Interviewer: What is the target?

Designer: HmoA, a heme-degrading monooxygenase from Actinomycetes, or possibly one domain of it.

Interviewer: And the site?

Designer: A mostly helical surface, where nonpolar patches lie among charged side chains.

Interviewer: The target sequence is MALEIALIDVVAGQEEAFEAAYREARRQLTAAGALSIRMTRGIETPTRFVLLVEWDSVETHEAFRAGEGFPIWRGLIGPHFANAPHVEHFNDVEG

The starting minibinder, 78 residues long, is MEEIVMEVFGITKEELESAKKVYEKHRDDFRKAFKKAGFEFKSKKAEEIFLRGAYVLASKPDEDFFEKLKLANKLLNQ

Structure prediction before any mutation:
């Protein structure tokens, strides 16, 4: 299991539109095999969002990026980006 | 119009044509999302070319995606 973290800055004033676009676009992630999806909005900085997606592997996420759904996902939410998102993957720390 | 989209997005006419079938499956979703993001178009033809180009651009590892969208839209509205 790999946890994807995407740090997303949204254009000021477009936060609610971004959230609506996310609700529409998230089906592309589930169709690609996302095990869980959380979108969170910053409390201190409400224009900043963190997306958390569980994939069974980094390879599954890469397959999504190579598939038909990725440009749909990016095209629906991307118009609201203030800058390029920062994306990384993490393993669980057991214990 | 195509020339602006091709030049700003750095995409080819062949890419725009090849994306048509997939884009059409999602046209309404793209139109709605971009309108909510404040993108406006002078004509349906300008909208079609822009949104289809945006689909092509979205499929690429491009760090300037949102900046290129804003620039192309500004130029199309001049």
């Amino acid at each position: 299991m790999a946890l994807e973290i995407a740090l997303i800055d949204v254009v000021a004033g477009q936060e609610e539109a971004f959230e609506a676009a996310y609700r529409e676009a998230r089906r592309q992630l589930t169709a690609a095999g996302a095990l869980s999806i959380r979108m969170t909005r910053g409390i201190e900085t409400p224009t900043r969002f963190v997306l958390l997606v569980e994939w069974d592997s980094v390879e599954t996420h890469e397959a999504f990026r190579a598939g038909e759904g990725f440009p749909i996902w990016r095209g629906l939410i991307g118009p609201h980006f203030a800058n390029a998102p920062h994306v990384e993957h993490f393993n669980d720390v057991e214990g | 119009m195509e020339e602006i989209v091709m030049e700003v997005f750095g995409i080819t006419k062949e890419e725009l044509e090849s994306a048509k079938k997939v884009y059409e499956k999602h046209r309404d979703d793209f139109r709605k999302a971009f309108k909510k993001a404040g993108f406006e178009f002078k004509s349906k033809k300008a909208e079609e070319i822009f949104l289809r180009g945006a689909y092509v651009l979205a499929s690429k590892p491009d760090e300037d995606f949102f900046e290129k969208l804003k620039l192309a839209n500004k130029l199309l509205n001049q």

What kind of evidence is there?

Designer: Every structure and binding change here is a computational prediction, with nothing measured. Each step is compared with the baseline, the best design so far.

Interviewer: We begin with A58S+E63W. Binder A58 rests on target P71 and R74, while binder E63 grazes target R74 and A84.

Designer: Predicted affinity is about unchanged, so the baseline stays. S58 keeps alanine's contacts, including a backbone hydrogen bond to target R74. W63 lies against target R74, A84 and P85, but contacts shift elsewhere, with no net benefit.

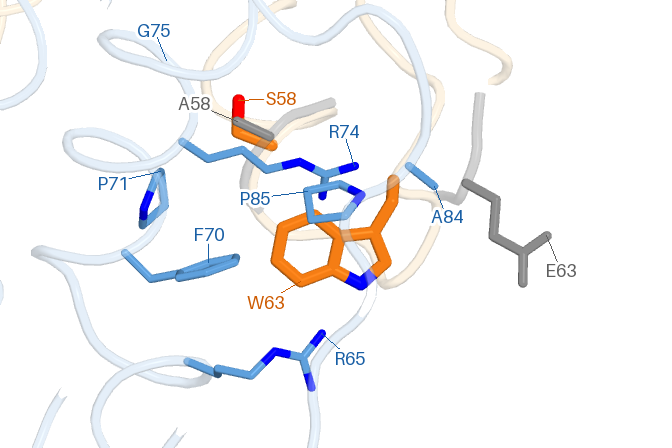
A58S+E63W near target P71, R74, A84 and P85, with old side chains gray, new ones orange and target residues blue. Here and below, any dashes link polar atoms that lie close in one sampled model; the description keeps to bonds found in a majority of the models.

Interviewer: What about F34Y+F66V? Binder F34 touches target P79, and binder F66 meets target A82 and N83.

Designer: Predicted affinity rises sharply, and both substitutions enter the baseline. Y34 keeps P79, adds contact with target G75 and hydrogen-bonds to its backbone. V66 touches target F81 instead. Tyrosine's hydroxyl plausibly anchors the ring, though either substitution could contribute.

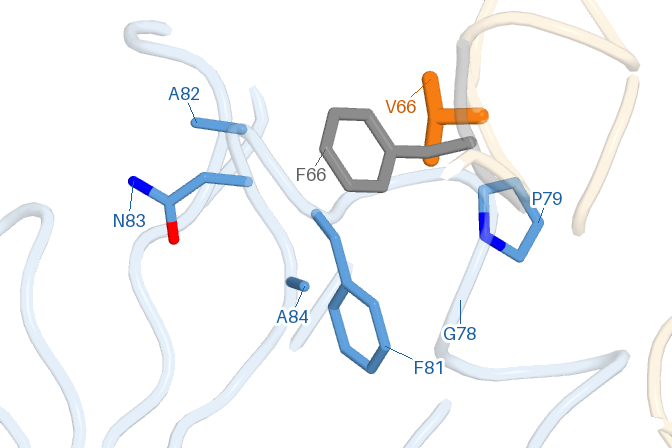
F66V near target F81, A82 and N83.

Interviewer: Y34F+A37G removes that hydroxyl and trims binder A37, which touches target P79 and makes a backbone hydrogen bond to target Q14.

Designer: Predicted affinity falls, so neither is kept. F34 loses G75, and G37 keeps the Q14 bond but loses P79. This supports a role for the hydroxyl, although glycine may also loosen the helix.

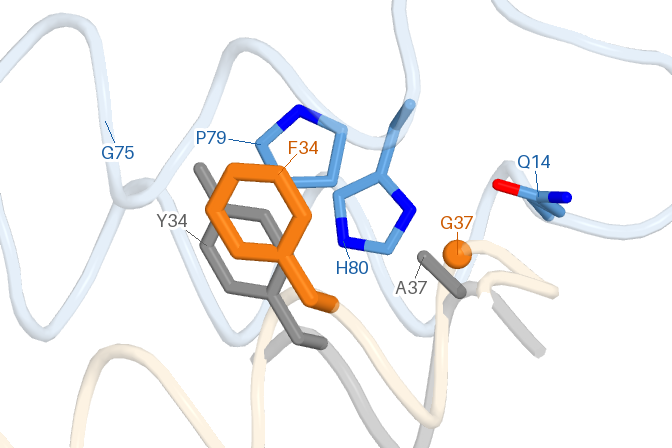
Y34F+A37G near target Q14, G75 and P79.

Interviewer: And E7K+D29A? Binder E7 has no lasting target contact, and binder D29 touches target L76, close to target E24.

Designer: This pair has higher predicted affinity and is carried forward. A29 nestles against E24 and L76, while K7 makes no lasting contact either. Relief of repulsion between neighbouring negative charges is the likely reason.

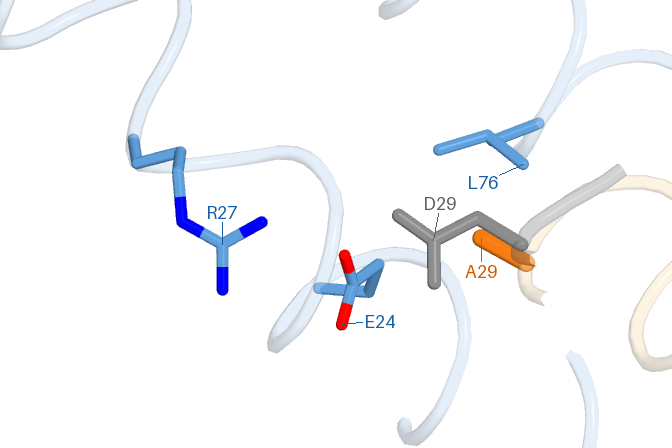
D29A near target E24 and L76.

Interviewer: In F30M+Y34I, binder F30 starts against target I72, G75 and L76, and binder Y34 against target G75 and P79.

Designer: Predicted affinity falls steeply, and the baseline holds. The binder can no longer be placed reliably. The flat rings probably cover the surface around G75 better, and isoleucine cannot supply tyrosine's hydrogen bond.

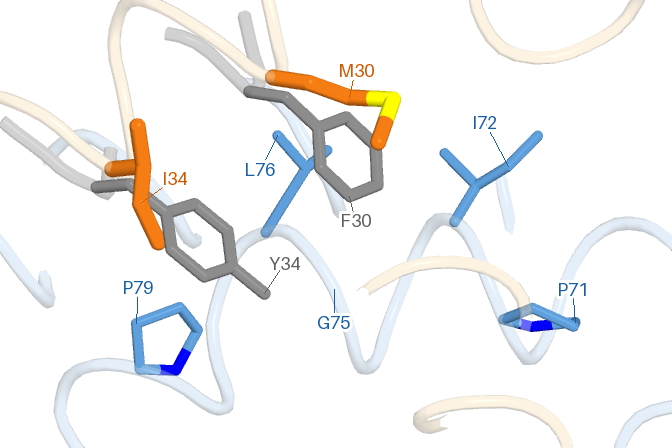
F30M+Y34I near target I72, G75, L76 and P79.

Interviewer: How does V22Y+L57A fare? Binder V22 contacts target E68, and binder L57 brushes target R74.

Designer: It is set aside, with much lower predicted affinity. Y22 gains a hydrogen bond to E68 and A57 still brushes R74, so the contacts don't explain the loss.

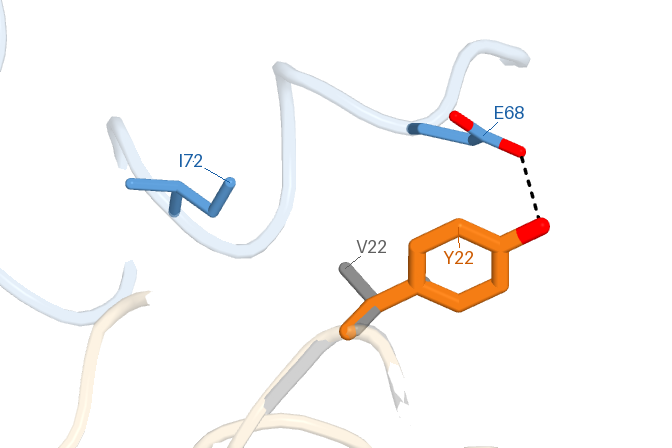
V22Y near target E68 and I72.

Interviewer: Take F39Y+F65W. Binder F39 skims target P79, and binder F65 sits against target G78.

Designer: Predicted affinity is lower, leaving the baseline in place. Y39 still skims P79 and W65 adds target R74, but binder L69 loses its contact with P79. The larger ring may displace that neighbour.

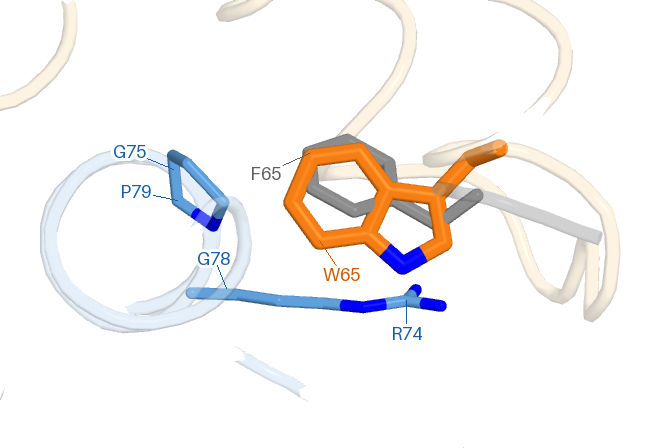
F65W near target R74, G78 and P79.

Interviewer: What happens with F30L+A33E? Binder F30 spans target I72, G75 and L76, and binder A33 touches L76.

Designer: Predicted affinity falls a long way, and both are discarded. L30 retains only G75. E33 reaches target A21 and hydrogen-bonds to target H80, but brings negative charge near target E24. Binder A29's contacts and binder Y34's hydrogen bond vanish too. Repulsion and poorer packing could both matter.

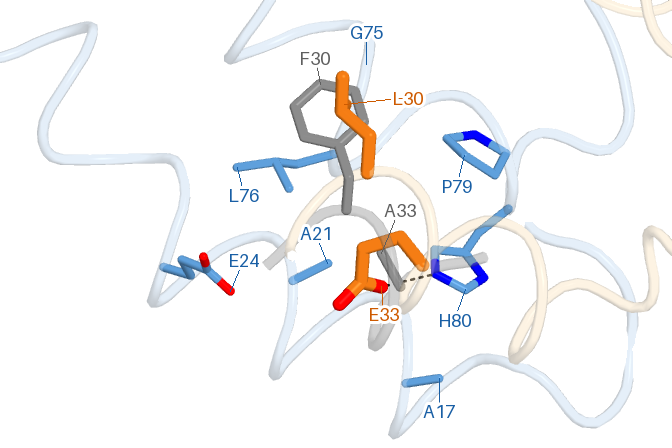
F30L+A33E near target E24, G75, L76 and H80.

Interviewer: Consider V22I+K36S, where binder V22 meets target E68 and binder K36 leans on target A17.

Designer: Predicted affinity holds about level, and the baseline stands. I22 keeps E68, while S36 only grazes target Q14, A17 and H80. Both positions seem to tolerate these changes.

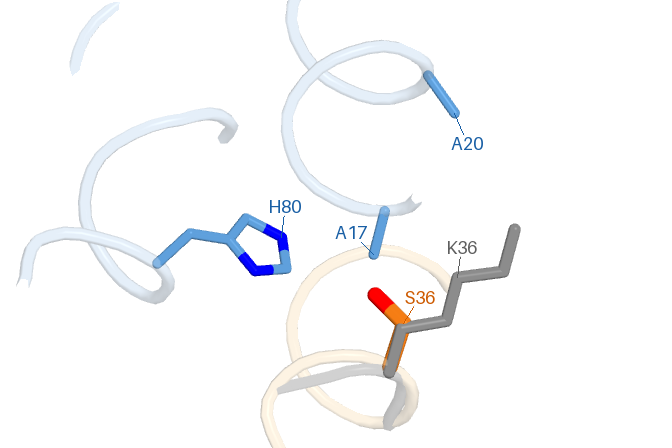
K36S near target A17 and H80.

Interviewer: And Y55W+L69Y? Binder Y55 covers target P71 and I72, and binder L69 touches target P79.

Designer: The predicted affinity is far lower, so we keep the baseline. W55 holds the same partners, but Y69 leaves P79 and merely brushes target R74. Binder A29 and F30 lose target L76, suggesting that the added bulk shifts the binder.

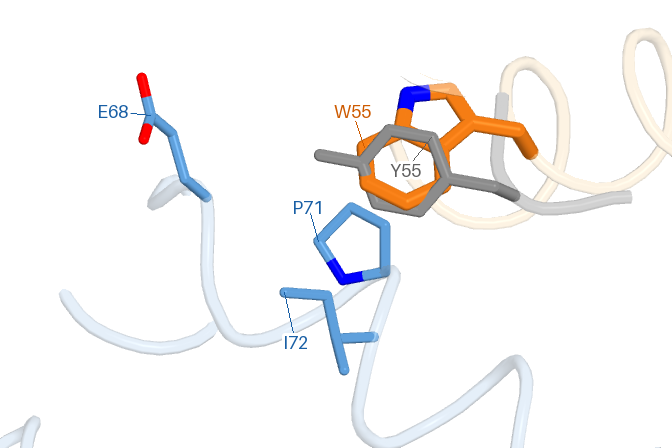
Y55W near target P71 and I72.

Interviewer: Next is A37M+S59M. Binder A37 lies by target Q14 and P79, and binder S59 against target P71.

Designer: A large fall in predicted affinity rules the pair out. No dependable binding arrangement emerges, perhaps because long side chains crowd places where small ones fit.

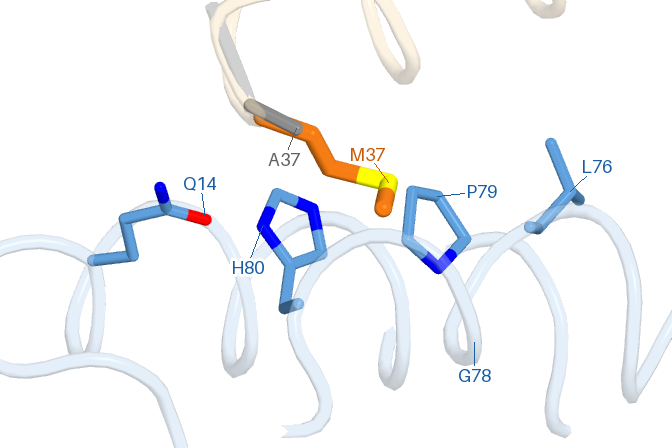
A37M, laid onto the earlier design's pose, near target Q14, P79 and H80.

Interviewer: F39M+L57W changes binder residues that only lightly touch target P79 and R74, respectively.

Designer: Predicted affinity is much lower, and neither is retained. Neither new side chain keeps a stable target contact, and binder A37 loses its bond to target Q14. The original residues may support the binder's own fold.

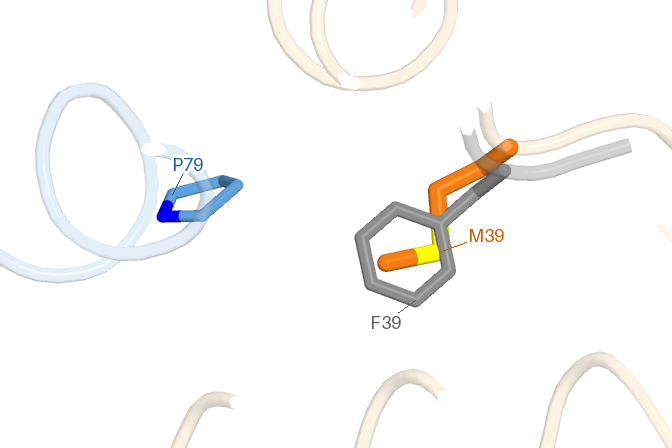
F39M near target P79.

Interviewer: What of A37Q+Y55R? Binder A37 adjoins target Q14 and P79, and binder Y55 lies across target P71 and I72.

Designer: The baseline stays, as predicted affinity falls heavily. The binder's placement becomes uncertain. Glutamine may be too long, and arginine may suit that nonpolar patch poorly.

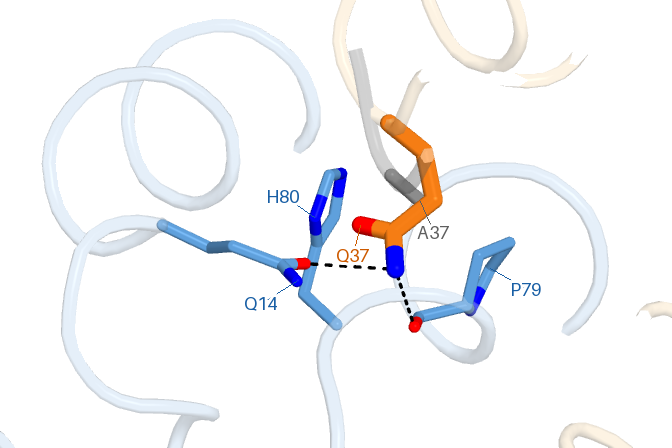
A37Q near target Q14, P79 and H80.

Interviewer: Then A33F+A58D, with binder A33 against target L76 and binder A58 against target P71 and R74.

Designer: Predicted affinity is far lower, and the pair is dropped. Without a trustworthy modelled complex the cause is unclear, but phenylalanine may not fit, and burying aspartate could be costly even near arginine.

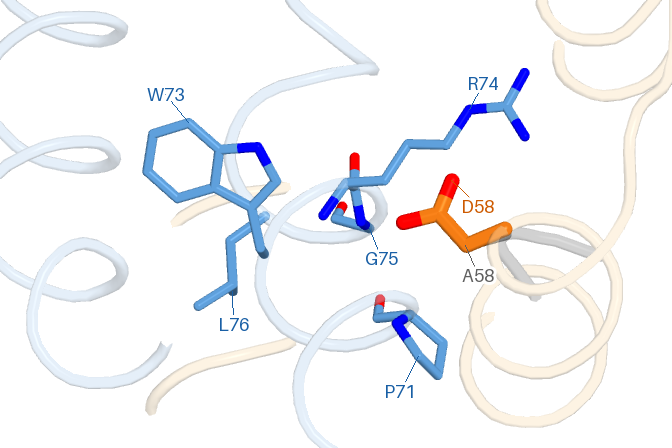
A58D, laid onto the earlier design's pose, near target P71 and R74.

Interviewer: How about A37K+A58W? These binder alanines sit against target P79 and target P71 and R74, respectively.

Designer: Predicted affinity falls drastically, so both alanines remain. No convincing arrangement is found, probably because the helices approach the target too closely for such large side chains.

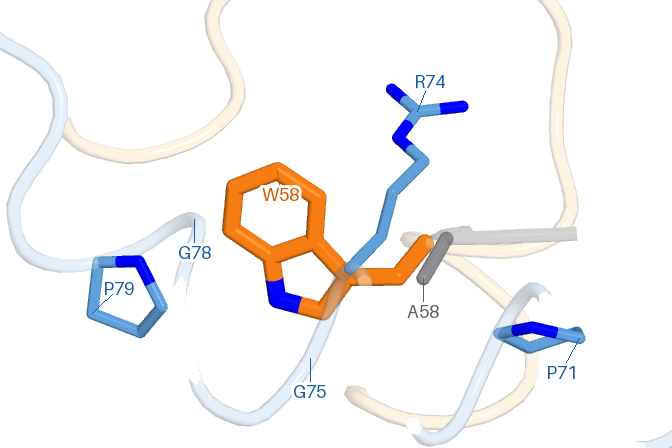
A58W near target P71, R74 and G75.

Interviewer: Now A33S+P61D. Binder A33 touches target L76, and binder P61, in a loop, just reaches target R74.

Designer: Predicted affinity rises, giving a new baseline. S33 hydrogen-bonds to target H80 and the L76 backbone. D61 forms salt bridges with target R65 and R74 and touches target F70. These gains seem to outweigh the lost backbone bonds from binder A58 and K60 to R74, though their shares can't be separated.

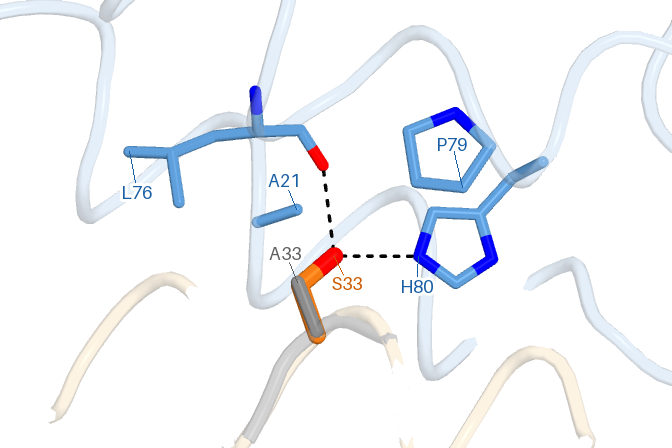
A33S near target L76 and H80.

Interviewer: With A37F+Y55V, binder A37 starts against target P79 and binder Y55 against target P71 and I72.

Designer: Much lower predicted affinity leaves the baseline as it is. The binding position is unresolved. Phenylalanine may crowd P79, while valine may leave the other patch uncovered.

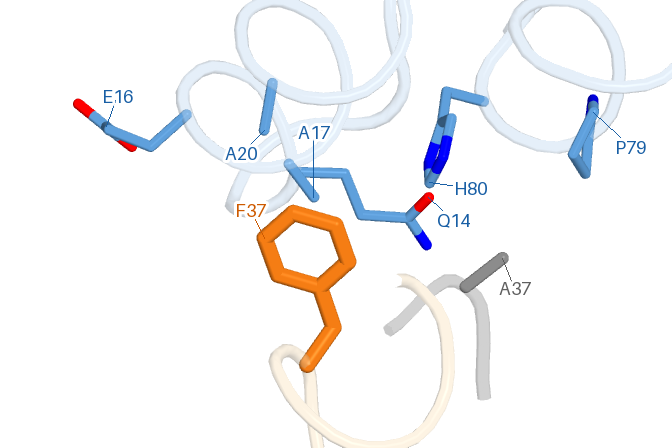
A37F, laid onto the earlier design's pose, near target Q14, P79 and H80.

Interviewer: And A29M+F30L? Binder A29 touches target E24 and L76, and binder F30 covers target I72, G75 and L76.

Designer: Predicted affinity falls markedly, and neither is adopted. M29 loses L76 and L30 loses I72. Leucine misses I72 in both variants containing it, suggesting that it lacks the ring's reach.

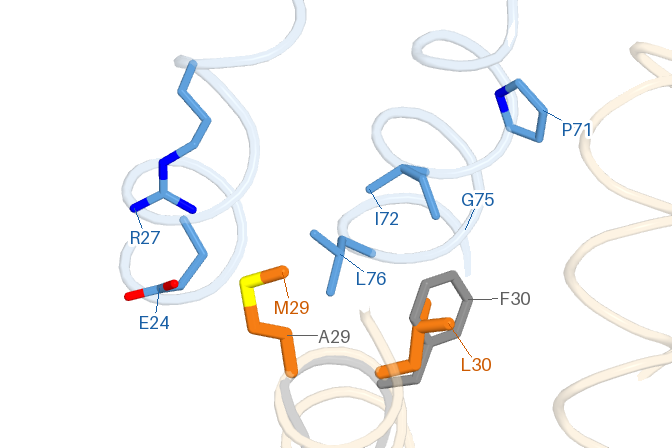
A29M+F30L near target E24, I72, G75 and L76.

Interviewer: Which design is best overall?

Designer: The one carrying E7K+D29A+A33S+F34Y+P61D+F66V. Its modelled interface is confident, and its predicted affinity is far higher than at the start.

Its sequence is MEEIVMKVFGITKEELESAKKVYEKHRDAFRKSYKKAGFEFKSKKAEEIFLRGAYVLASKDDEDFVEKLKLANKLLNQ

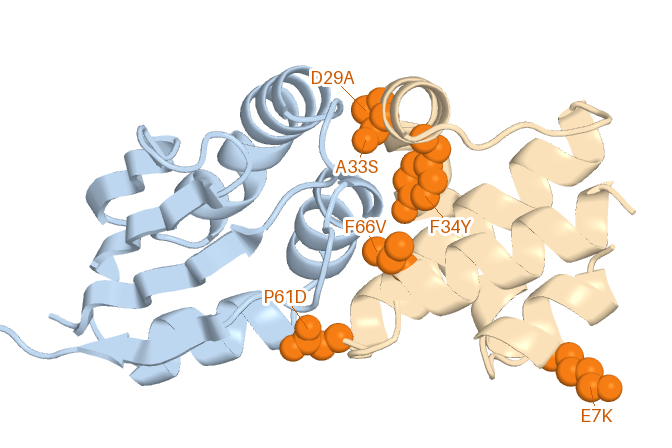
The final complex, with the target pale blue, the binder pale orange and side chains that differ from the start as orange spheres.

Interviewer: So what does this target want from a binder?

Designer: The predictions favor aromatic rings on its nonpolar surface: binder F30 over target I72, G75 and L76, binder Y55 over target P71 and I72, and binder Y34 against target P79, bonded to the G75 backbone. Binder F65 and L69 add cover at target G78 and P79.

They also favor small residues at binder positions 29, 33, 37 and 58, with serine at 33 bonding to target L76 and H80, and an aspartate at binder 61 facing target R65 and R74.

They argue against negative charge near target E24, bulk at those small positions, replacing the central rings, and disturbing binder L57. Since the substitutions come in pairs, each single-position preference remains an inference.